The target was a DUF6916 domain-containing protein from Chloracidobacterium sp., and the sequence used may be a single domain of it. Its site combined several strands with loops that included both ends of the chain. The binder was a nanobody (VHH).

Target sequence: MDEVNTNLPTLDDFSGQLNSKFHIASETQPSFDAELVEVEQTISNSVQMSFSLIFRAPADTPPAQSLYNVAHPVLGEMLIFLVPIKMNDQGLFFEAVFNKLLLK

Starting nanobody: QVQLQESGGGLVQAGGSLRLSCAASGSGFIINRMDWDRQAPGKQRELVATIYTFRKTVYADSVKGRFTISRDNAKNTVYLQMNSLKPEDTAVYYCNALVAHRGYGNGYYWGQGTQVTVSS

Predicted starting complex, target first:
Amino acid sequence: MDEVNTNLPTLDDFSGQLNSKFHIASETQPSFDAELVEVEQTISNSVQMSFSLIFRAPADTPPAQSLYNVAHPVLGEMLIFLVPIKMNDQGLFFEAVFNKLLLK
Amino acid sequence: QVQLQESGGGLVQAGGSLRLSCAASGSGFIINRMDWDRQAPGKQRELVATIYTFRKTVYADSVKGRFTISRDNAKNTVYLQMNSLKPEDTAVYYCNALVAHRGYGNGYYWGQGTQVTVSS
């Protein structure tokens, strides 16, 4: 009986860590923690699979679009392109979009 | 747009060595993580090795001590050095990567595979 055999993070891997804390670092700013508050599969068909992650960071986090070093105790370290998408009284929200073309 | 291309496969006698390469072409991206996996005829695809952004490596038990994964970020290339090859290592080897691209975000890519055949 084989496990799912990839160390690339999947939609299910992120879904399993919903509402958990991720440590996020950039080259130019102090690191911060953000909570994974949403995982949404946005496209799923025979040609393409896409999903998005929404992270909530402290409201005073600089809203910089960048490639961030993201660390999680279960998922490990990864580089993720994050885009700030909104800010409100709950915090600054970043989106990460993941895409896989299923046909070459 | 990112494309992955495996190379370095071939026929080798048991006990021999091969080095596989997975070259990523395109611009504006960084390879985050890359898996090598393999599939022998009639078998399920299995993970062989992974290299992470900061060079952490993970190996399947069946290849530990014999295979080494490495990366050259300047060339956007990941290598799989395969030593002490066995007939059981015969398979098509594929590279799969999570890539971060400033313009397109985060994406998964894979190559078409390269055949490794180990004769007894």
């Amino acid at each position: 009986m084989d496990e799912v055999n990839t160390n690339l993070p999947t939609l299910d891997d992120f879904s399993g860590q919903l509402n958990s804390k991720f440590h996020i670092a950039s080259e130019t700013q102090p690191s911060f923690d953000a909570e994974l508050v949403e995982v949404e599969q946005t496209i799923s068909n025979s040609v393409q699979m896409s999903f998005s992650l929404i992270f909530r960071a402290p409201a005073d986090t600089p809203p910089a679009q960048s490639l961030y070093n993201v660390a999680h105790p279960v998922l490990g370290e990864m580089l993720i392109f994050l885009v700030p998408i909104k800010m409100n009284d709950q915090g600054l929200f970043f989106e990460a979009v993941f895409n896989k073309l299923l046909l070459k | 747009q990112v494309q992955l291309q495996e190379s370095g496969g071939g026929l080798v006698q048991a006990g021999g060595s091969l080095r596989l390469s997975c070259a990523a072409s395109g611009s504006g991206f960084i390879i985050n993580r890359m898996d090598w996996d393999r599939q022998a005829p009639g078998k399920q695809r299995e993970l062989v090795a992974t290299i992470y952004t900061f060079r952490k490596t993970v190996y399947a038990d069946s290849v530990k001590g014999r295979f080494t994964i490495s990366r050259d970020n300047a060339k956007n290339t990941v290598y799989l050095q395969m030593n002490s090859l066995k007939p059981e290592d015969t398979a098509v080897y594929y590279c799969n990567a999570l890539v971060a691209h400033r313009g397109y975000g985060n994406g998964y890519y894979w190559g078409q595979g390269t055949q490794v055949t180990v004769s007894s």

Numbering runs sequentially along each chain, without an antibody scheme. All structures and effects here are computational: a prediction, rather than an experiment, decided each outcome.

At the start, the nanobody's CDR1 and CDR2 lay mainly against the target's N-terminal loop and the stretch around E77 to L79. CDR3 made backbone hydrogen bonds with the target strand carrying V97 and N99.

## Mutant 1: R33W

R33 in CDR1 hydrogen-bonded to the backbone of target N7, L75 and E77 and rested on P9. Its replacement by tryptophan was predicted to be damaging. W33 touched target N7, L8, P9, E77 and M78 but kept only the hydrogen bond to E77. The added packing apparently could not replace arginine's ability to bridge separate loops.

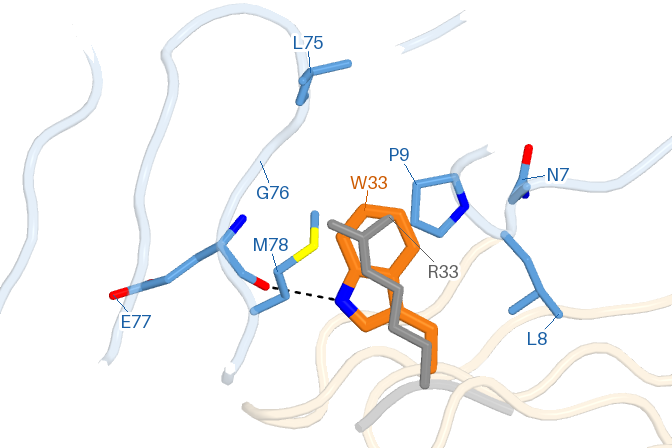
R33W beside target N7, P9, L75 and E77, with the old side chain gray, the new one orange and target residues blue. Dashes in these pictures mark polar contacts in a single prediction; the discussion ignores those that don't recur across predictions.

## Mutant 2: G105D+N106S

In CDR3, G105 only grazed target F81 and V97. N106 lay against target I80, F81 and F98, bonded to the backbone of F81 and V97, and paired its own backbone with V97 and N99. The calculation favored this mutant, which became the best design so far.

D105 now packed against target V97 and hydrogen-bonded to N99. S106 kept the backbone pairing and the F98 contact, while binder R102 lost its packing against target F81. The new polar contact may have helped, but neither mutation was tested alone.

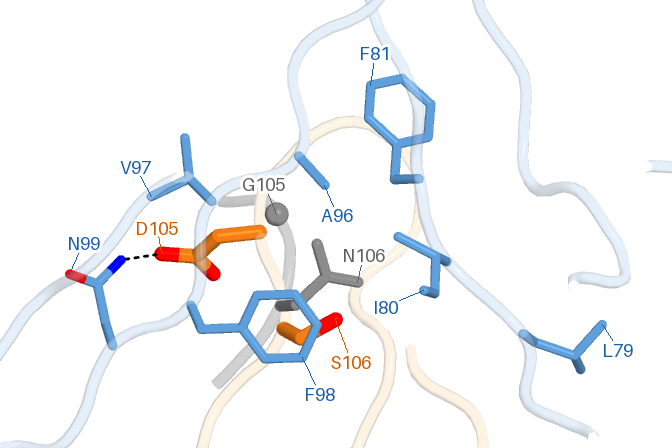
G105D+N106S beside target F81, V97, F98 and N99.

## Mutant 3: F54W+Y108L

F54 in CDR2 touched target N69, E77 and L79. Y108 in CDR3 sat among target L8, F51, F98 and K100, hydrogen-bonding to the backbone of P9 and N99. The pair was predicted to be severely damaging, and no reliable complex emerged. Leucine lacks tyrosine's ring and hydroxyl, although the larger W54 could also have contributed.

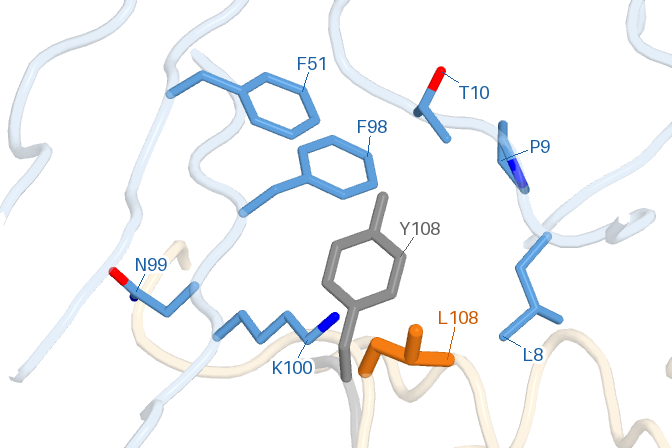
Y108L laid onto the earlier pose, near target L8, P9, F51 and F98.

## Mutant 4: Y108M

Here Y108, with its contacts to target L8, P9, F51 and F98, changed alone. Methionine was strongly disfavored by the calculation, which could not place the binder with confidence. A flexible hydrophobic chain seemed a poor substitute for a flat ring with a hydrogen-bonding tip.

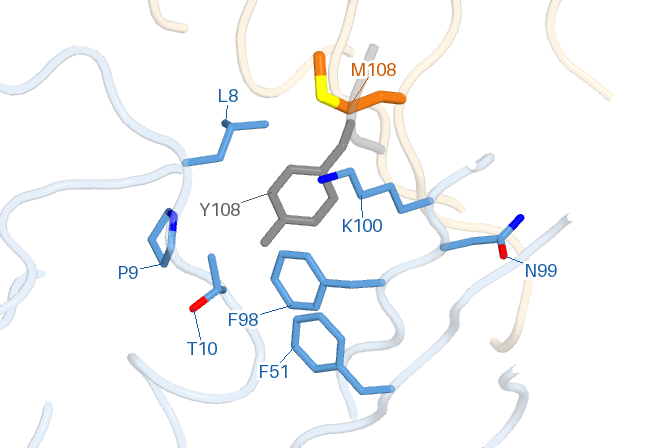
Y108M among target L8, P9, F51, F98 and K100.

## Mutant 5: R33N+D105E

R33 bridged the target backbone at N7, L75 and E77, and D105 contacted target V97 and N99. Changing both was predicted to be highly damaging. N33 only brushed the target, whereas E105 kept the bond to target N99 and binder Y108 gained packing against target P9. The lost arginine bonds were the likelier cause, though this was not isolated.

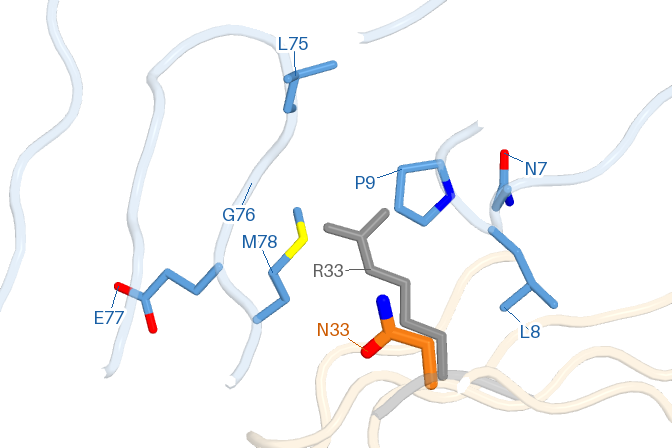
R33N beside target N7, P9, L75 and E77.

## Mutant 6: L98Y+S106G

Binder L98 in CDR3 rested on target P9 and F98, while S106 paired with target V97 and N99. The calculation strongly disfavored the combination and gave no dependable binding geometry. Tyrosine may have crowded the site, or glycine may have loosened the paired backbone.

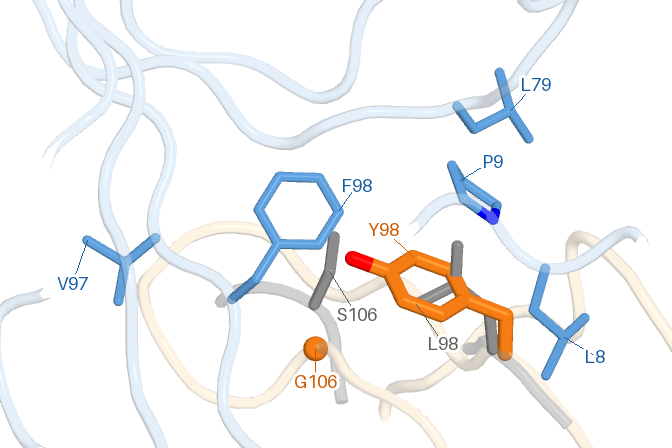
L98Y+S106G laid onto the earlier pose, near target P9, V97 and F98.

## Mutant 7: Y52F

Y52 in CDR2 made only glancing contact with target N7 and E77. Removing its hydroxyl was predicted to be tolerated, with essentially no change, and the mutation was not kept. F52 packed against target N7, and the hydroxyl appeared dispensable.

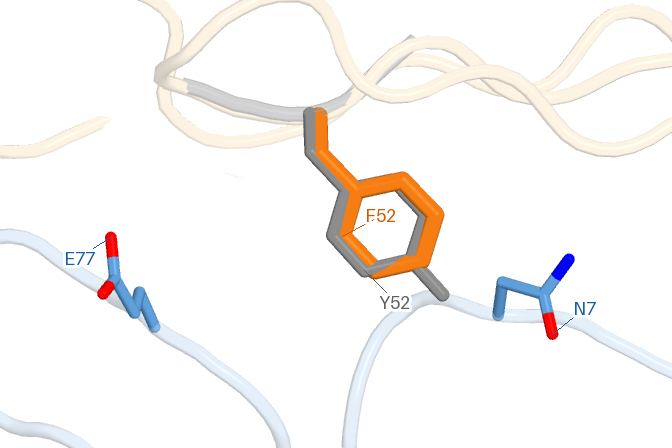
Y52F beside target N7 and E77.

## Mutant 8: S106A

S106 touched target F98 and paired through its backbone with V97 and N99. Alanine was predicted to be very damaging, leaving the binder's placement uncertain. The backbone bonds did not explain this, since alanine can make them too. Both serine and the original asparagine supported an interface, so a small, neutral polar side chain may have helped shape the loop.

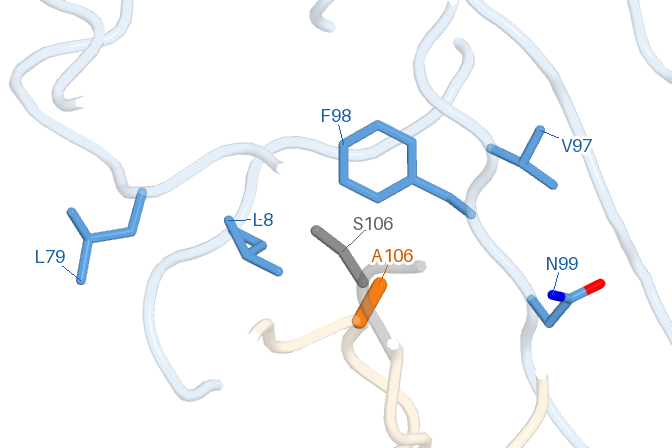
S106A beside target V97, F98 and N99.

## Mutant 9: S106Y+Y108D

S106 and Y108 both bonded to the backbone of target N99 and leaned on F98. This mutant was heavily disfavored by the calculation, and no trustworthy complex was obtained. Added bulk at 106, a charge among the hydrophobic neighbors of 108, or both could have been responsible.

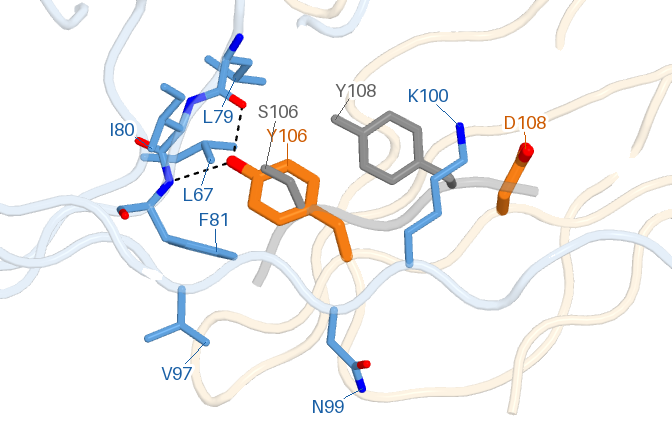
S106Y+Y108D with target L79, F81, V97, N99 and K100.

## Mutant 10: G103E

G103 in CDR3 scarcely reached target F81. Glutamate was predicted to be advantageous, and G103E joined G105D+N106S in the best design so far. E103 also only skimmed F81, so the contacts did not explain the gain. Replacing glycine may have restrained the loop.

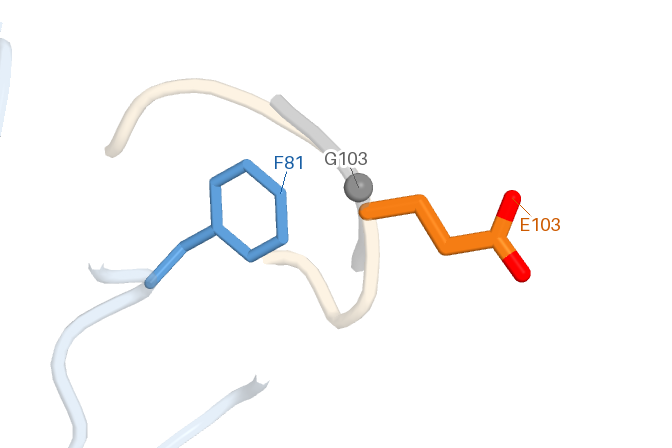
G103E beside target F81.

## Mutant 11: T50N+L98I

T50 in CDR2 touched and hydrogen-bonded to target N7, and binder L98 lay on target P9 and F98. Together the mutations were predicted to be severely damaging, with no reliable placement of the binder. Both roughly preserved polarity but changed branching, suggesting that shape mattered at one or both positions.

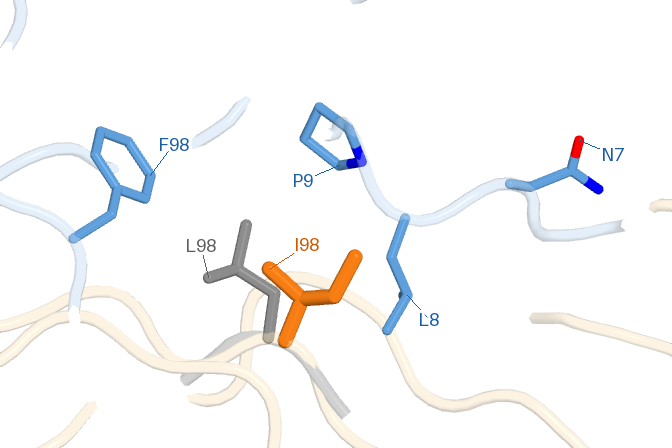
L98I laid onto the earlier pose, near target N7, L8, P9 and F98.

## Mutant 12: L98F+S106D

Binder L98 and S106 both contacted target F98, with L98 also reaching P9. The calculation strongly disfavored this pair and left the interface unresolved. The larger ring may have fitted poorly, or aspartate may have been costly to bury.

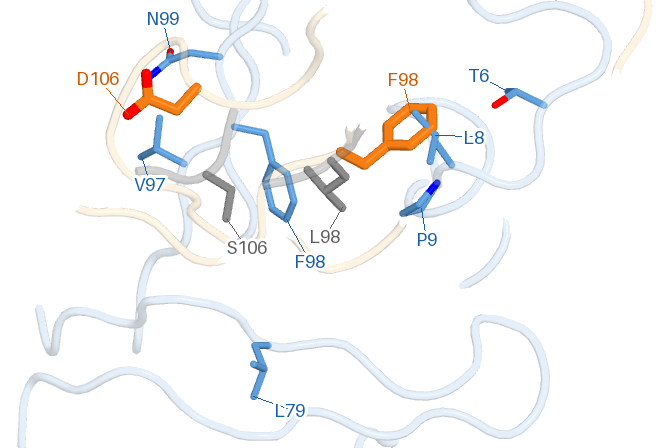
L98F+S106D laid onto the earlier pose, near target P9, V97, F98 and N99.

## Mutant 13: N32F

N32 in CDR1 lay against target M78 and L79 and hydrogen-bonded to the L79 backbone. Phenylalanine was predicted to be highly damaging, and no credible complex resulted. Despite its hydrophobic neighbors, this position probably needed a compact partner for the target's backbone.

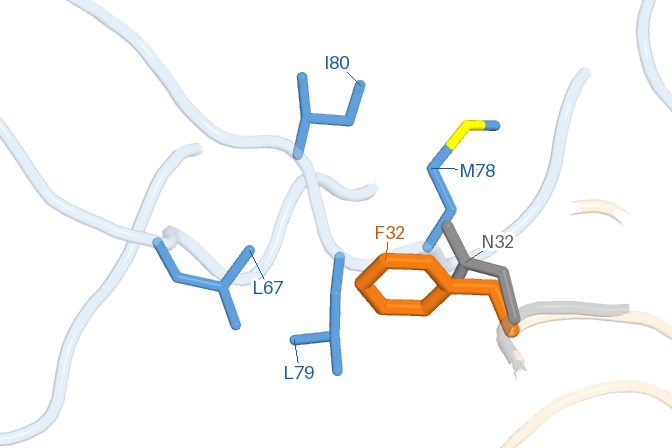
N32F laid onto the earlier pose, near target L67, M78, L79 and I80.

## Mutant 14: T53L+A100Y

T53 in CDR2 and A100 in CDR3 both touched target L79. Enlarging them was strongly disfavored by the calculation, and the binding geometry became uncertain. Space around L79 may have been too tight for one or both replacements.

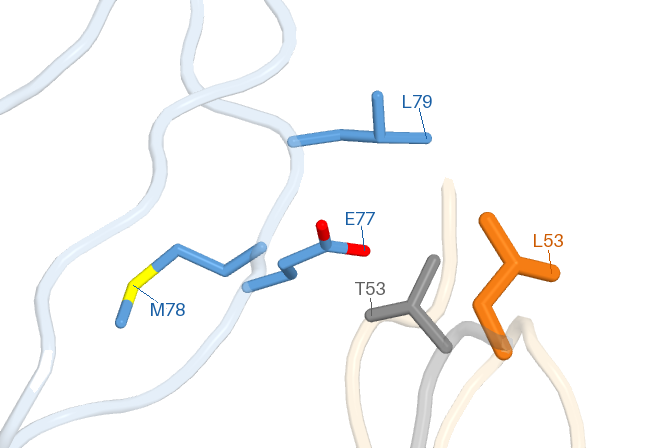
T53L laid onto the earlier pose, near target E77, M78 and L79.

## Mutant 15: D105L+S106G

D105 and S106 both engaged target V97 and N99. Their replacement was predicted to be very damaging and yielded no dependable interface. Neither new side chain could form hydrogen bonds, a plausible cause, though the S106A result suggested that losing serine might have sufficed.

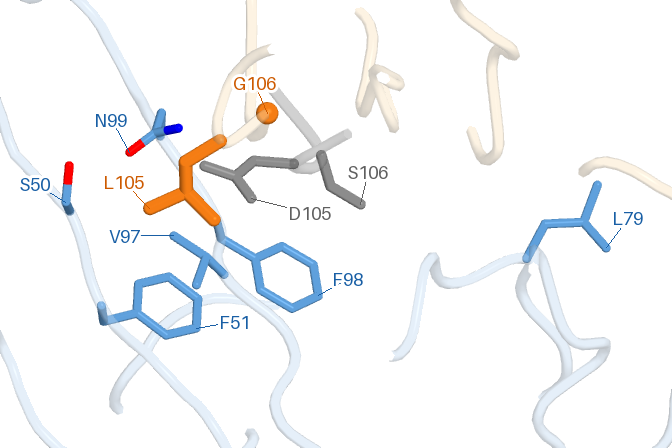
D105L+S106G laid onto the earlier pose, near target V97, F98 and N99.

## Mutant 16: D35N+L98M

D35 in CDR1 hydrogen-bonded to target T6 and the N7 backbone and touched L8. Binder L98 met target P9 and F98. The calculation disfavored this mutant by a wide margin.

N35 retained only the bond to T6, M98 added a contact with target M78, and binder F54 lost its contact with target N69. A poorer hold on the N-terminal loop may have been the cost, but the two mutations were not separated.

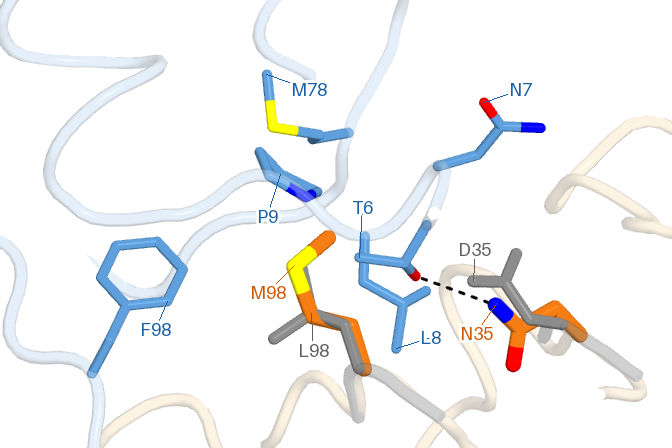
D35N+L98M beside target T6, N7, L8, P9, M78 and F98.

## Mutant 17: R33N+R102P

In the best design so far, R33 bonded to the backbone of target N7 and L75 and touched P9, while R102 in CDR3 grazed target L67 and F81. The pair was predicted to be damaging. P102 packed against target L67 and binder F54 gained contact with target L79, but N33 made none of arginine's bonds. Asparagine was probably too short to span the loops.

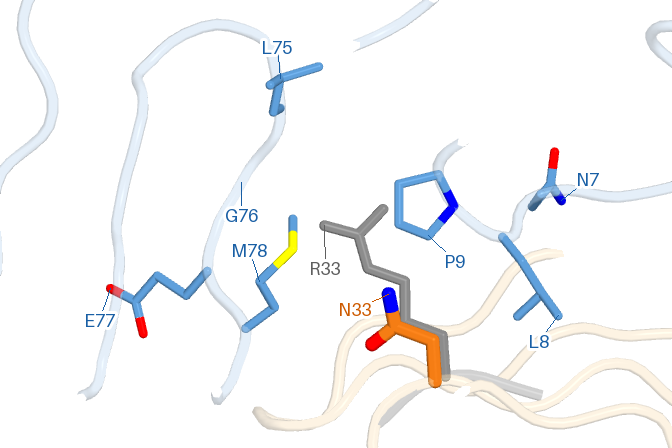
R33N near target N7, L8, P9, L75 and E77.

## The final design and its interface

The best design overall carried G103E+G105D+N106S, all in CDR3. The calculation favored it over the starting nanobody, and its interface was predicted with confidence.

Final nanobody: QVQLQESGGGLVQAGGSLRLSCAASGSGFIINRMDWDRQAPGKQRELVATIYTFRKTVYADSVKGRFTISRDNAKNTVYLQMNSLKPEDTAVYYCNALVAHREYDSGYYWGQGTQVTVSS

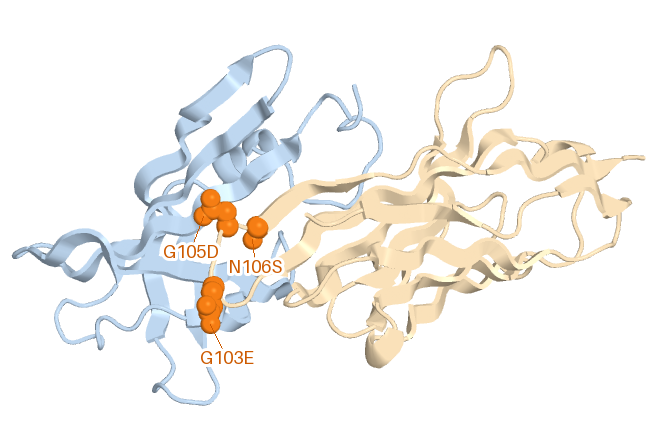
The final complex, with the target pale blue, the binder pale orange and the side chains changed by G103E+G105D+N106S as orange spheres.

The predictions favored a CDR3 that paired with the target strand at V97 and N99. Single mutations supported tyrosine at binder position 108, serine over alanine at 106, and glutamate over glycine at 103. Aspartate at 105 was favored together with S106. In CDR1, the preferred residues could hydrogen-bond to the target's backbone: compact N32, long R33 and, less certainly, acidic D35.

Binder T50, T53, F54, L98 and A100 filled out the interface. They were changed only in pairs, all disfavored, so their individual needs remained uncertain. Framework L47 and W110 contacted the target's two ends but were never varied, while position 52 accepted phenylalanine.

The predictions argued against trading hydrogen bonds for aromatic bulk at binder positions 32 and 33, and against replacing Y108 or removing the polar group at 106. More tentatively, they argued against reshaping binder L98 or crowding target L79.